# Designing a nanobody against NPY3

The target is NPY3, a phototropic-responsive NPH3 family protein from Arabidopsis thaliana. The site is a largely helical surface that mixes charged and hydrophobic side chains.

Target sequence: DWWVEDLAELSIDLFKRVVSTIRRKGGVLPEVIGEALEVYAAKRIPGFMIQNDDNDDEEDVMEQRSLLETLVSMLPSEKQSVSCGFLIKLLKSSVSFECGEEERKELSRRIGEKLEEANVGDLLIRAPEGGETVYDIDIVETLIDEFVTQTEKRDELDCSDDINDSSKANVAKLIDGYLAEISRIETNLSTTKFITIAEKVSTFPRQSHDGVYRAIDMFLKQHPGITKSEKKSSSKLMDCRKLSPEACAHAVQNERLPLRVVVQILFFEQVR

Starting nanobody: QVQLQESGGGLVQPGSSLRLSCAASGFTFDNYDMSWVRQAPGKGPEWVSSISSSGYSTYYATSVKGRFSISRDNPSKTLYLQMNSLRPEDSAVYYCAAQWAYEPSEYQYRGQGTQVTVSS

Folding the sequences together gives this model.
């Protein structure tokens, strides 16, 4: 572990040779190799830890592309060797430095395998300059699609197990939180985009729909000018019967919700 | 049986640091935005800082920006306020408060408070 900082001083060619030698000897856990890659990336890739879109040095782009492609090639295959957050930062850098499509697809695949391990903050990726939103929402849609595709393949193989359902539940919680955060921040977030993202995980298991409700409420609050039809469409994302008593108490007083929804919540509370 | 229990206050000298904690129970902590509000004797409540339910978005009153840092640990259901470079005007009772989504007029829950006194 102490040698990890020292390796970050090496040229990429020497770094690759040293790390390859260490891996071949087999006395080092893949997680330590992953740490070495992360420390190296943080030190040698400008703006890696803090996404910075102000870099317009074209020579730097070509050099950084090559370095980034090398780091991606060195990723250990073991799922636990690298964090989901690190993989997401590599993906962001790969887009910025125009890495090949194969590298970006591989990163998206790896992220899809462990998306349930991401934090909301990992998904808040700054959009390219000139876009209408502060954060890049399309990249998050891609990651969700990859996760969904992989979980559908596991379902087809009849590998029904609690791990697959647990992963879906964690991703649902993650995406509900993500939608709440981008709704708070993005004044230009369209109703269509909000619903599209929410629907990708709408059938995933949840202990309750409190997170869905909170995301919807934040969206309605930040976008008071949306149409009646849009309010109705957004509210359909949640199942009122799955709201906790805590969420129901809040929702029945919430003037942003369609009246029909409030009435439904009151009815379900009474029936038990 | 919602409880918000603040701790970590005390008597300190100007320039000192304190870390306040707020332990939450009886509600789903992860669903709430959290805030610190303070009240000095004879004055009304003053909003100090807020943090979103995920912990990503943080907000500060201009009087404390750069000196105070808000954080939360959702697994332990705990809210924190790191207060550096304390001044006599920071003396107040500090309250932990929760709201479903940030709405300045609607705190659903508030604790009993912890006293911070900054004096020579």
């Amino acid at each position: 572990d102490w040698w990890v900082e020292d390796l970050a001083e090496l040229s990429i060619d020497l770094f690759k040779r040293v790390v390859s030698t260490i891996r071949r000897k087999g006395g080092v856990l893949p997680e330590v190799i992953g740490e070495a890659l992360e420390v190296y990336a943080a030190k040698r890739i400008p703006g890696f830890m803090i996404q910075n879109d102000d870099n317009d040095d074209e020579e730097d782009v070509m050099e950084q592309r090559s370095l980034l492609e090398t780091l991606v090639s060195m990723l250990p295959s073991e799922k636990q060797s690298v964090s989901c957050g690190f993989l997401i930062k590599l993906l962001k850098s790969s887009v910025s430095f125009e890495c090949g499509e194969e590298e970006r697809k591989e990163l998206s695949r790896r992220i899809g395998e462990k998306l349930e391990e991401a934090n909301v903050g990992d998904l808040l990726i700054r959009a390219p300059e000139g876009g209408e939103t502060v954060y890049d929402i399309d990249i998050v849609e891609t990651l969700i699609d990859e996760f969904v595709t992989q979980t559908e393949k596991r379902d087809e193989l009849d590998c029904s197990d609690d791990i697959n359902d647990s992963s879906k539940a964690n991703v649902a919680k993650l995406i509900d939180g993500y939608l709440a955060e981008i709704s708070r921040i993005e004044t230009n977030l369209s109703t269509t985009k909000f619903i599209t993202i929410a629907e990708k995980v709408s059938t995933f298991p949840r202990q309750s729909h409190d997170g869905v409700y909170r995301a919807i409420d934040m969206f309605l609050k930040q976008h008071p000018g949306i149409t009646k039809s849009e309010k109705k469409s957004s509210s359909k994302l949640m199942d009122c019967r799955k709201l906790s008593p805590e969420a129901c108490a809040h929702a029945v007083q919430n003037e942003r919700l369609p009246l029909r929804v409030v009435v439904q919540i009151l009815f379900f509370e009474q029936v038990r | 049986q919602v409880q918000l229990q603040e701790s970590g206050g005390g008597l300190v000298q100007p320039g000192s640091s304190l870390r306040l904690s707020c332990a939450a129970s009886g509600f789903t902590f992860d669903n709430y935005d959290m805030s610190w509000v303070r009240q000095a004797p004879g004055k009304g409540p003053e909003w100090v800082s807020s943090i979103s339910s995920s912990g990503y978005s943080t907000y500060y009153a201009t009087s404390v920006k750069g000196r105070f840092s808000i954080s939360r640990d959702n697994p332990s259901k705990t809210l924190y306020l790191q207060m550096n470079s304390l001044r006599p005007e920071d003396s107040a009772v500090y309250y932990c408060a929760a709201q479903w989504a940030y709405e300045p007029s609607e705190y659903q829950y508030r604790g009993q408070g912890t006293q911070v006194t900054v004096s020579s």

All structures and binding effects here come from computed models of the complex, not from measurement. Numbering is sequential along each chain, with no antibody scheme. Residues named from V120 upward are the target's, and lower numbers are the binder's. Each mutant is built from and compared with the best design so far, called the parent sequence.

## 1. Position 100

In CDR3, W100 lies against the target's D210, Y213, E246, A247 and H250. What does W to E at position 100 do?

Prediction: Predicted affinity falls sharply, and the parent sequence stays. The mutant cannot be placed reliably on the target. Glutamate probably fails because it removes a broad aromatic surface and brings negative charge toward D210 and E246.

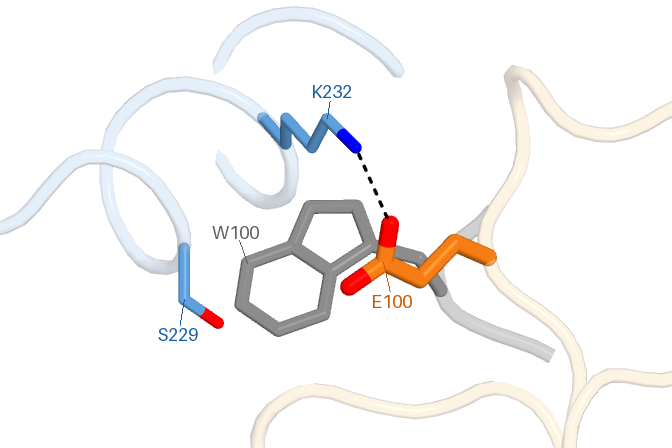
W to E at position 100, with the old binder overlaid on the new pose near S229 and K232 (old side chain gray, new one orange, target residues blue). Here and below, any dashes link polar atoms that lie close in one sampled model; a bond that most other predictions lack is treated as absent in the text.

## 2. Position 101

A101 in CDR3 only grazes the target's D217. How does A to G at position 101 fare?

Prediction: The mutant ranks far better and becomes the parent sequence. G101 merely brushes R214 and H250, but neighboring Y102 now rests on R214 and hydrogen bonds to its backbone. Y56 gains contact with E181, while E103 loses its salt bridge to K221. Glycine's small size and flexibility may let the loop settle more closely.

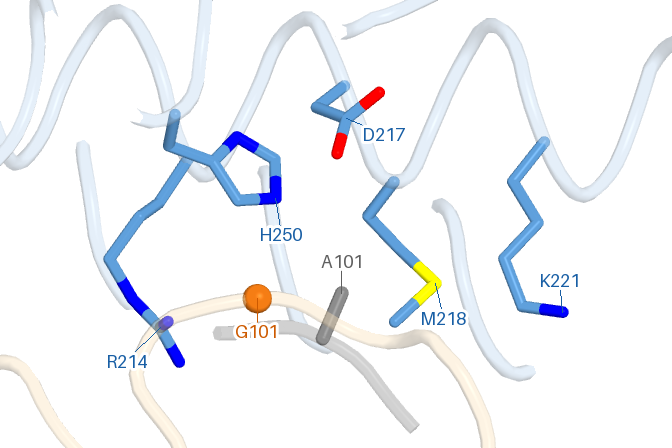
A to G at position 101, with target R214, D217, M218, K221 and H250.

## 3. Position 35

S35 in CDR1 makes no lasting target contact. What follows from S to H at position 35?

Prediction: Predicted affinity is probably lower, and the edit is dropped. Histidine does not engage the target either, so the contacts offer no explanation.

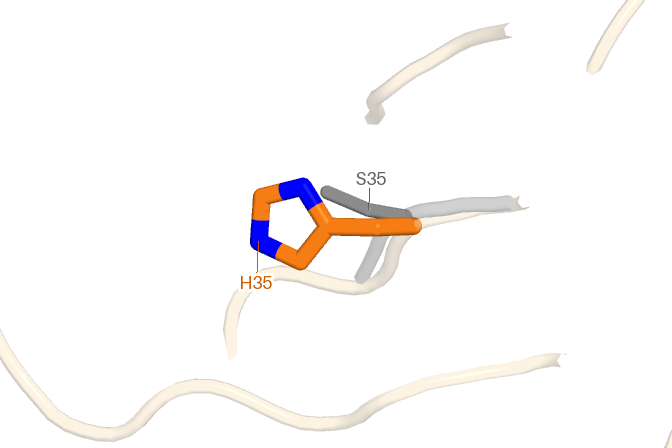
S to H at position 35, with no target residue near enough to draw.

## 4. Positions 35 and 104

Neither S35 nor CDR3's P104 consistently touches the target. What happens with S to N at position 35 and P to D at position 104?

Prediction: The pair is computed to be unfavorable and is not kept. D104 hydrogen bonds to H250, and N35 stays out of contact. Y102 loses both interactions with R214, and S54 its packing against E181. Removing proline may loosen CDR3, though neither edit is isolated.

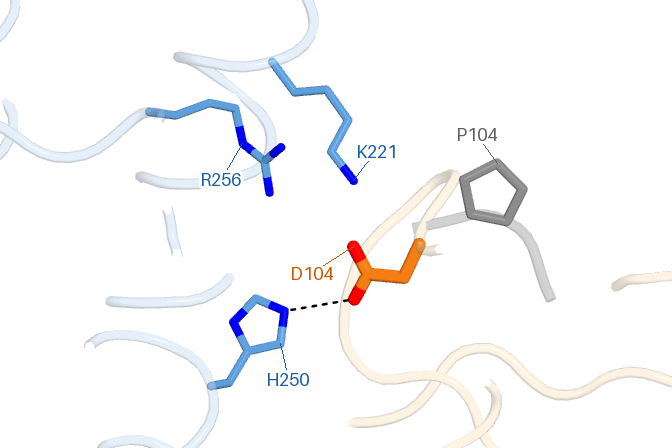
P to D at position 104, with target K221, H250 and R256.

## 5. Positions 35 and 57

S57 in CDR2 hydrogen bonds to the target's E181, while S35 has no steady partner. How do S to N at position 35 and S to T at position 57 fare?

Prediction: Predicted affinity is much lower, so both are discarded. T57 keeps the bond and adds contact with R184, but Y56 loses E181 and I185, and Y102 loses its hydrogen bond to R214. The added methyl may displace CDR2, although N35, still without contacts, could also be responsible.

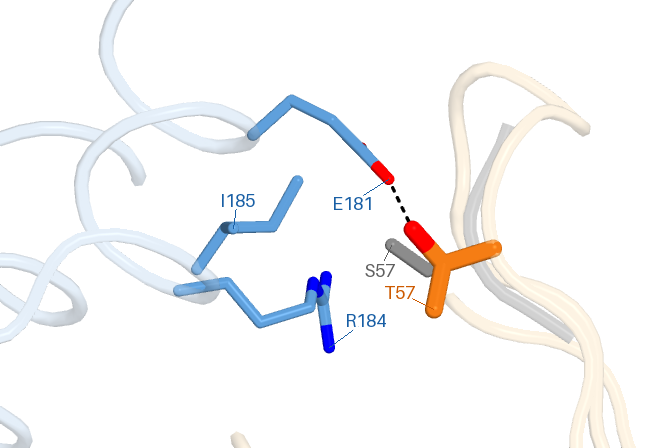
S to T at position 57, with target E181, R184 and I185.

## 6. Positions 28, 35 and 101

G101 lightly touches the target's R214 and H250, while T28 and S35 lack stable contacts. What comes of T to E at position 28, S to N at position 35 and G to L at position 101?

Prediction: This mutant ranks far worse, and the parent sequence stands. Of the new residues, only L101 meets the target, at R214 and D217. E103 regains K221, but Y102 loses its hold on R214 and S54 its packing on E181. Leucine plausibly crowds out Y102, though the other edits may contribute.

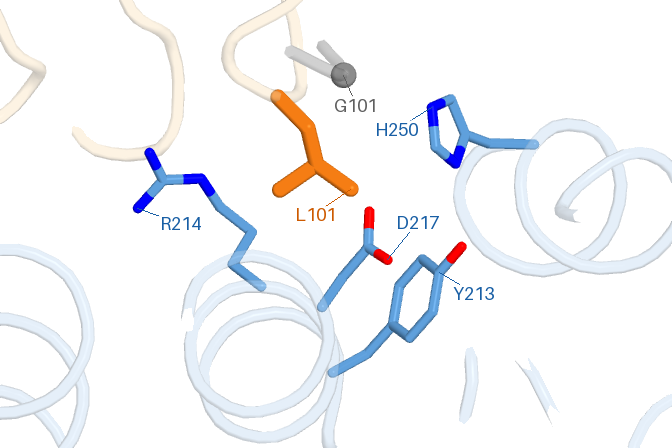
G to L at position 101, with target Y213, R214, D217 and H250.

## 7. Positions 56, 77 and 88

Y56 in CDR2 sits against the target's G121, L124, E181 and I185 and hydrogen bonds to Y135. Framework residues K77 and P88 have no steady contacts. What do Y to W at position 56, K to N at position 77 and P to A at position 88 do?

Prediction: Predicted affinity rises slightly, and all three enter the parent sequence. W56 covers G121, L124, Y135 and E181, giving up I185 and the hydrogen bond. S57 adds a backbone hydrogen bond to E181, while S54 stops packing there. The larger ring is a plausible cause, since N77 and A88 stay off the target, but it is not tested alone.

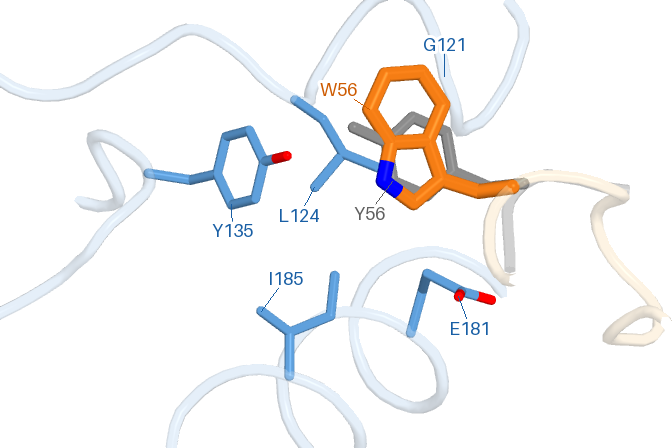
Y to W at position 56, with target G121, L124, Y135, E181 and I185.

## 8. Positions 62 and 100

W100 now contacts the target's D210, R214, E246, A247 and H250, with a backbone hydrogen bond to R214. Framework T62 has no regular partner. What about T to D at position 62 with W to F at position 100?

Prediction: The mutant ranks about the same and is not adopted. F100 trades E246 for Y213 and keeps the rest, while D62 adds no contact. Y59 bonds to R184 and Y109 meets E246, but S57 loses its backbone bond. A smaller aromatic ring seems sufficient.

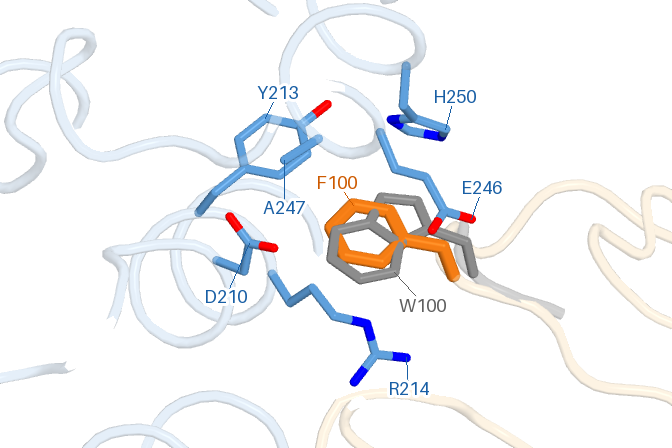
W to F at position 100, with target D210, Y213, R214, E246, A247 and H250.

## 9. Position 100

W100 occupies the same patch. What does W to F at position 100 do alone?

Prediction: Predicted affinity is essentially unchanged, so tryptophan stays. F100 again swaps E246 for Y213. Y32's hydrogen bond to E246 and S57's backbone bond disappear, suggesting that neither is crucial.

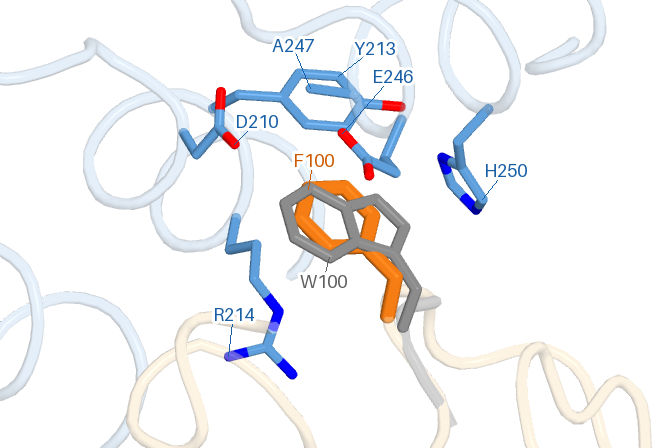
W to F at position 100, among target D210, Y213, R214, E246, A247 and H250.

## 10. Positions 77 and 100

N77 lies outside the interface and W100 within it. How does reverting N to K at position 77 combine with W to F at position 100?

Prediction: The pair is computed to be about neutral, and the parent sequence remains. F100 makes the same exchange, and K77 finds no target partner, so position 77 appears to matter little.

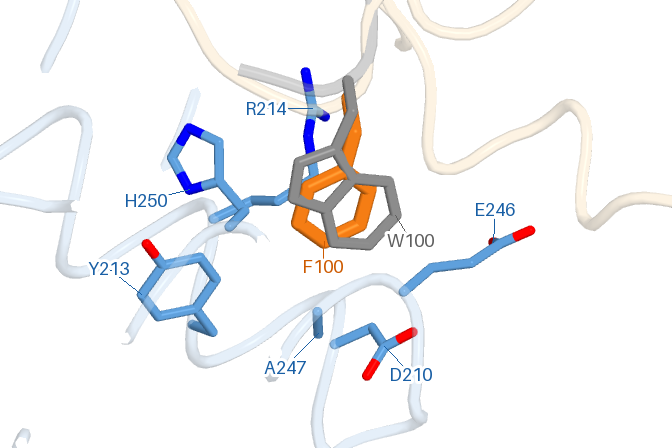
W to F at position 100, beside target D210, Y213, R214, E246, A247 and H250.

## 11. Positions 88 and 100

A88, unlike W100, has no lasting target contact. What if A to P at position 88 accompanies W to F at position 100?

Prediction: The ranking hardly moves, and neither edit is kept. Contacts change as with F100 alone, so P88, still off the target, seems unimportant.

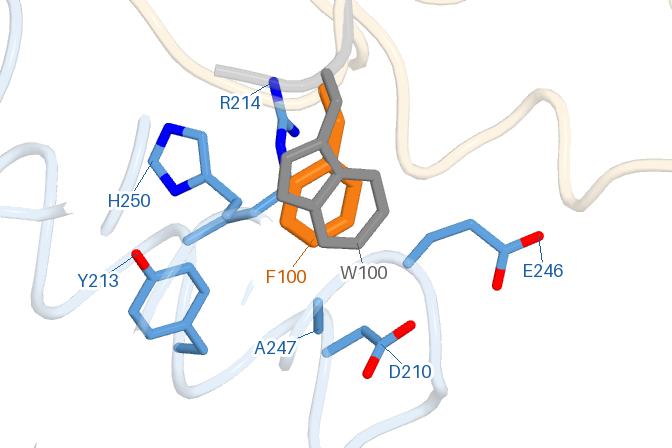
W to F at position 100, near target D210, Y213, R214, E246, A247 and H250.

## 12. Positions 88, 100 and 108

W100 holds its usual patch, while A88 and CDR3's Q108 lack steady contacts. What results from A to P at position 88, W to F at position 100 and Q to D at position 108?

Prediction: Expected affinity stays about level, leaving the parent sequence in place. F100 packs as before, and Y32 loses its bond to E246. Neither P88 nor D108 engages the target, which may be why the added charge is tolerated.

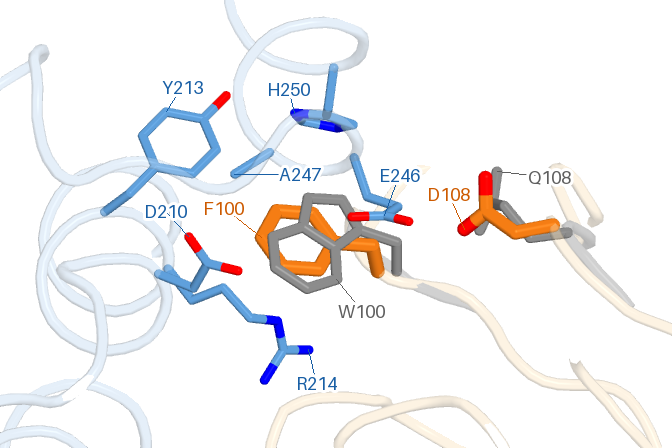
W to F at position 100 and Q to D at position 108, with target D210, Y213, R214, E246, A247 and H250.

## 13. Positions 53 and 100

S53 in CDR2 hydrogen bonds to the target's R214, which W100 also contacts. How do S to G at position 53 and W to F at position 100 fare?

Prediction: Together they are expected to help slightly, and both join the parent sequence. G53 has no stable contact, F100 packs as before, and S57 loses its backbone bond. Because F100 alone is neutral, the gain points to G53, at least in this pairing. The contacts do not explain it.

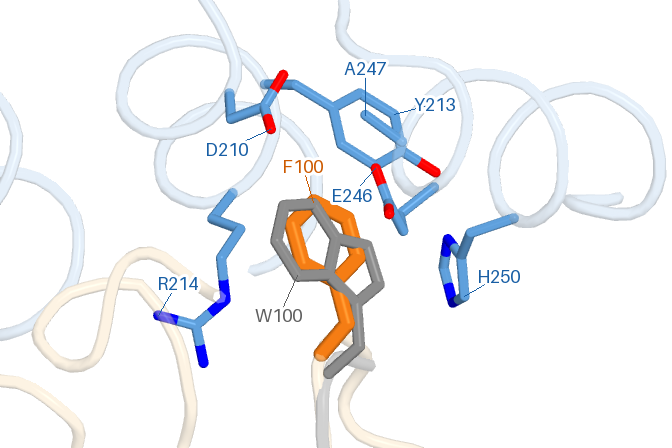
W to F at position 100, alongside target D210, Y213, R214, E246, A247 and H250.

## 14. Positions 32 and 101

Y32 in CDR1 now skims the target's R214 and E246, and G101 just reaches H250. What follows from Y to I at position 32 and G to S at position 101?

Prediction: Predicted affinity falls steeply, and both are rejected. I32 presses on R214 and S101 on H250, while W56, S57 and Q108 gain hydrogen bonds. However, D33 loses its salt bridge to R214, and F100 loses D210 and Y213. Either edit may push these apparently more valuable contacts apart.

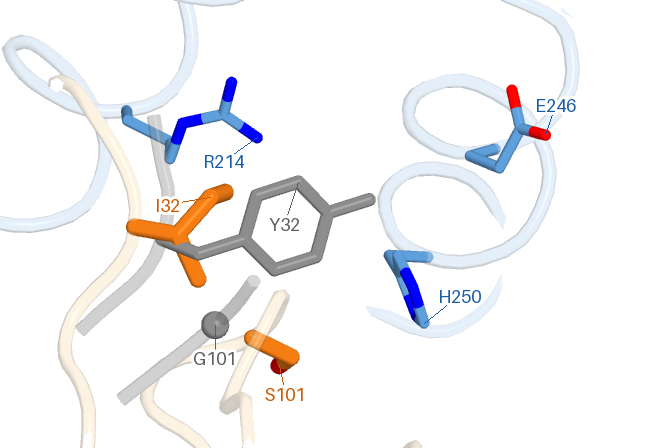
Y to I at position 32 and G to S at position 101, with target R214, E246 and H250.

## What NPY3 wants from a binder

The best design is mutant 13, which carries G53, W56, N77, A88, F100 and G101. Its predicted affinity is far higher than the starting nanobody's, and its interface is modelled with confidence.

Final sequence: QVQLQESGGGLVQPGSSLRLSCAASGFTFDNYDMSWVRQAPGKGPEWVSSISGSGWSTYYATSVKGRFSISRDNPSNTLYLQMNSLRAEDSAVYYCAAQFGYEPSEYQYRGQGTQVTVSS

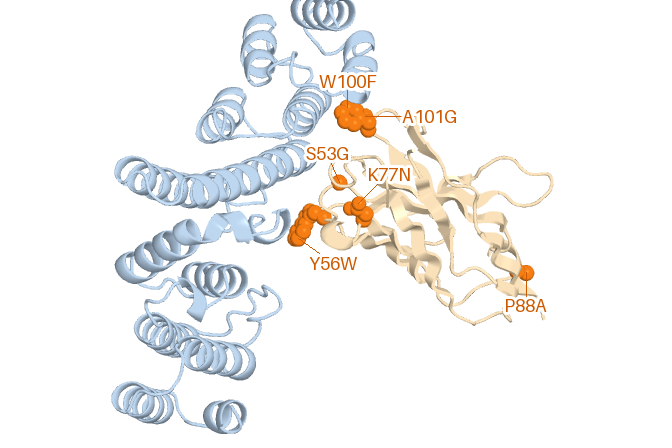
The final complex, with the target pale blue, the binder pale orange and side chains that differ from the start as orange spheres.

The predictions favor aromatic side chains on the target's exposed patches. Position 100 takes F or W against D210, R214, A247 and H250, while Y102 lies along R214, D217, M218 and K221. Position 56 takes Y, or perhaps preferably W, near L124 and Y135. Glycine at 101 gives the clearest gain, and glycine at 53 appears to add a little.

Polar contacts complete the modelled interface, though none of these is tested alone. S52, S54 and S57 hydrogen bond to E181, and salt bridges join D30 to K173, D33 to R184 and R214, and E103 to R256.

The predictions disfavor glutamate at 100. Mutants that enlarge G101 or replace S35, S57, P104 or Y32 also rank worse, although that evidence comes mostly from combined edits. New contacts appear to be a poor trade when they pull F100 or Y102 off the target.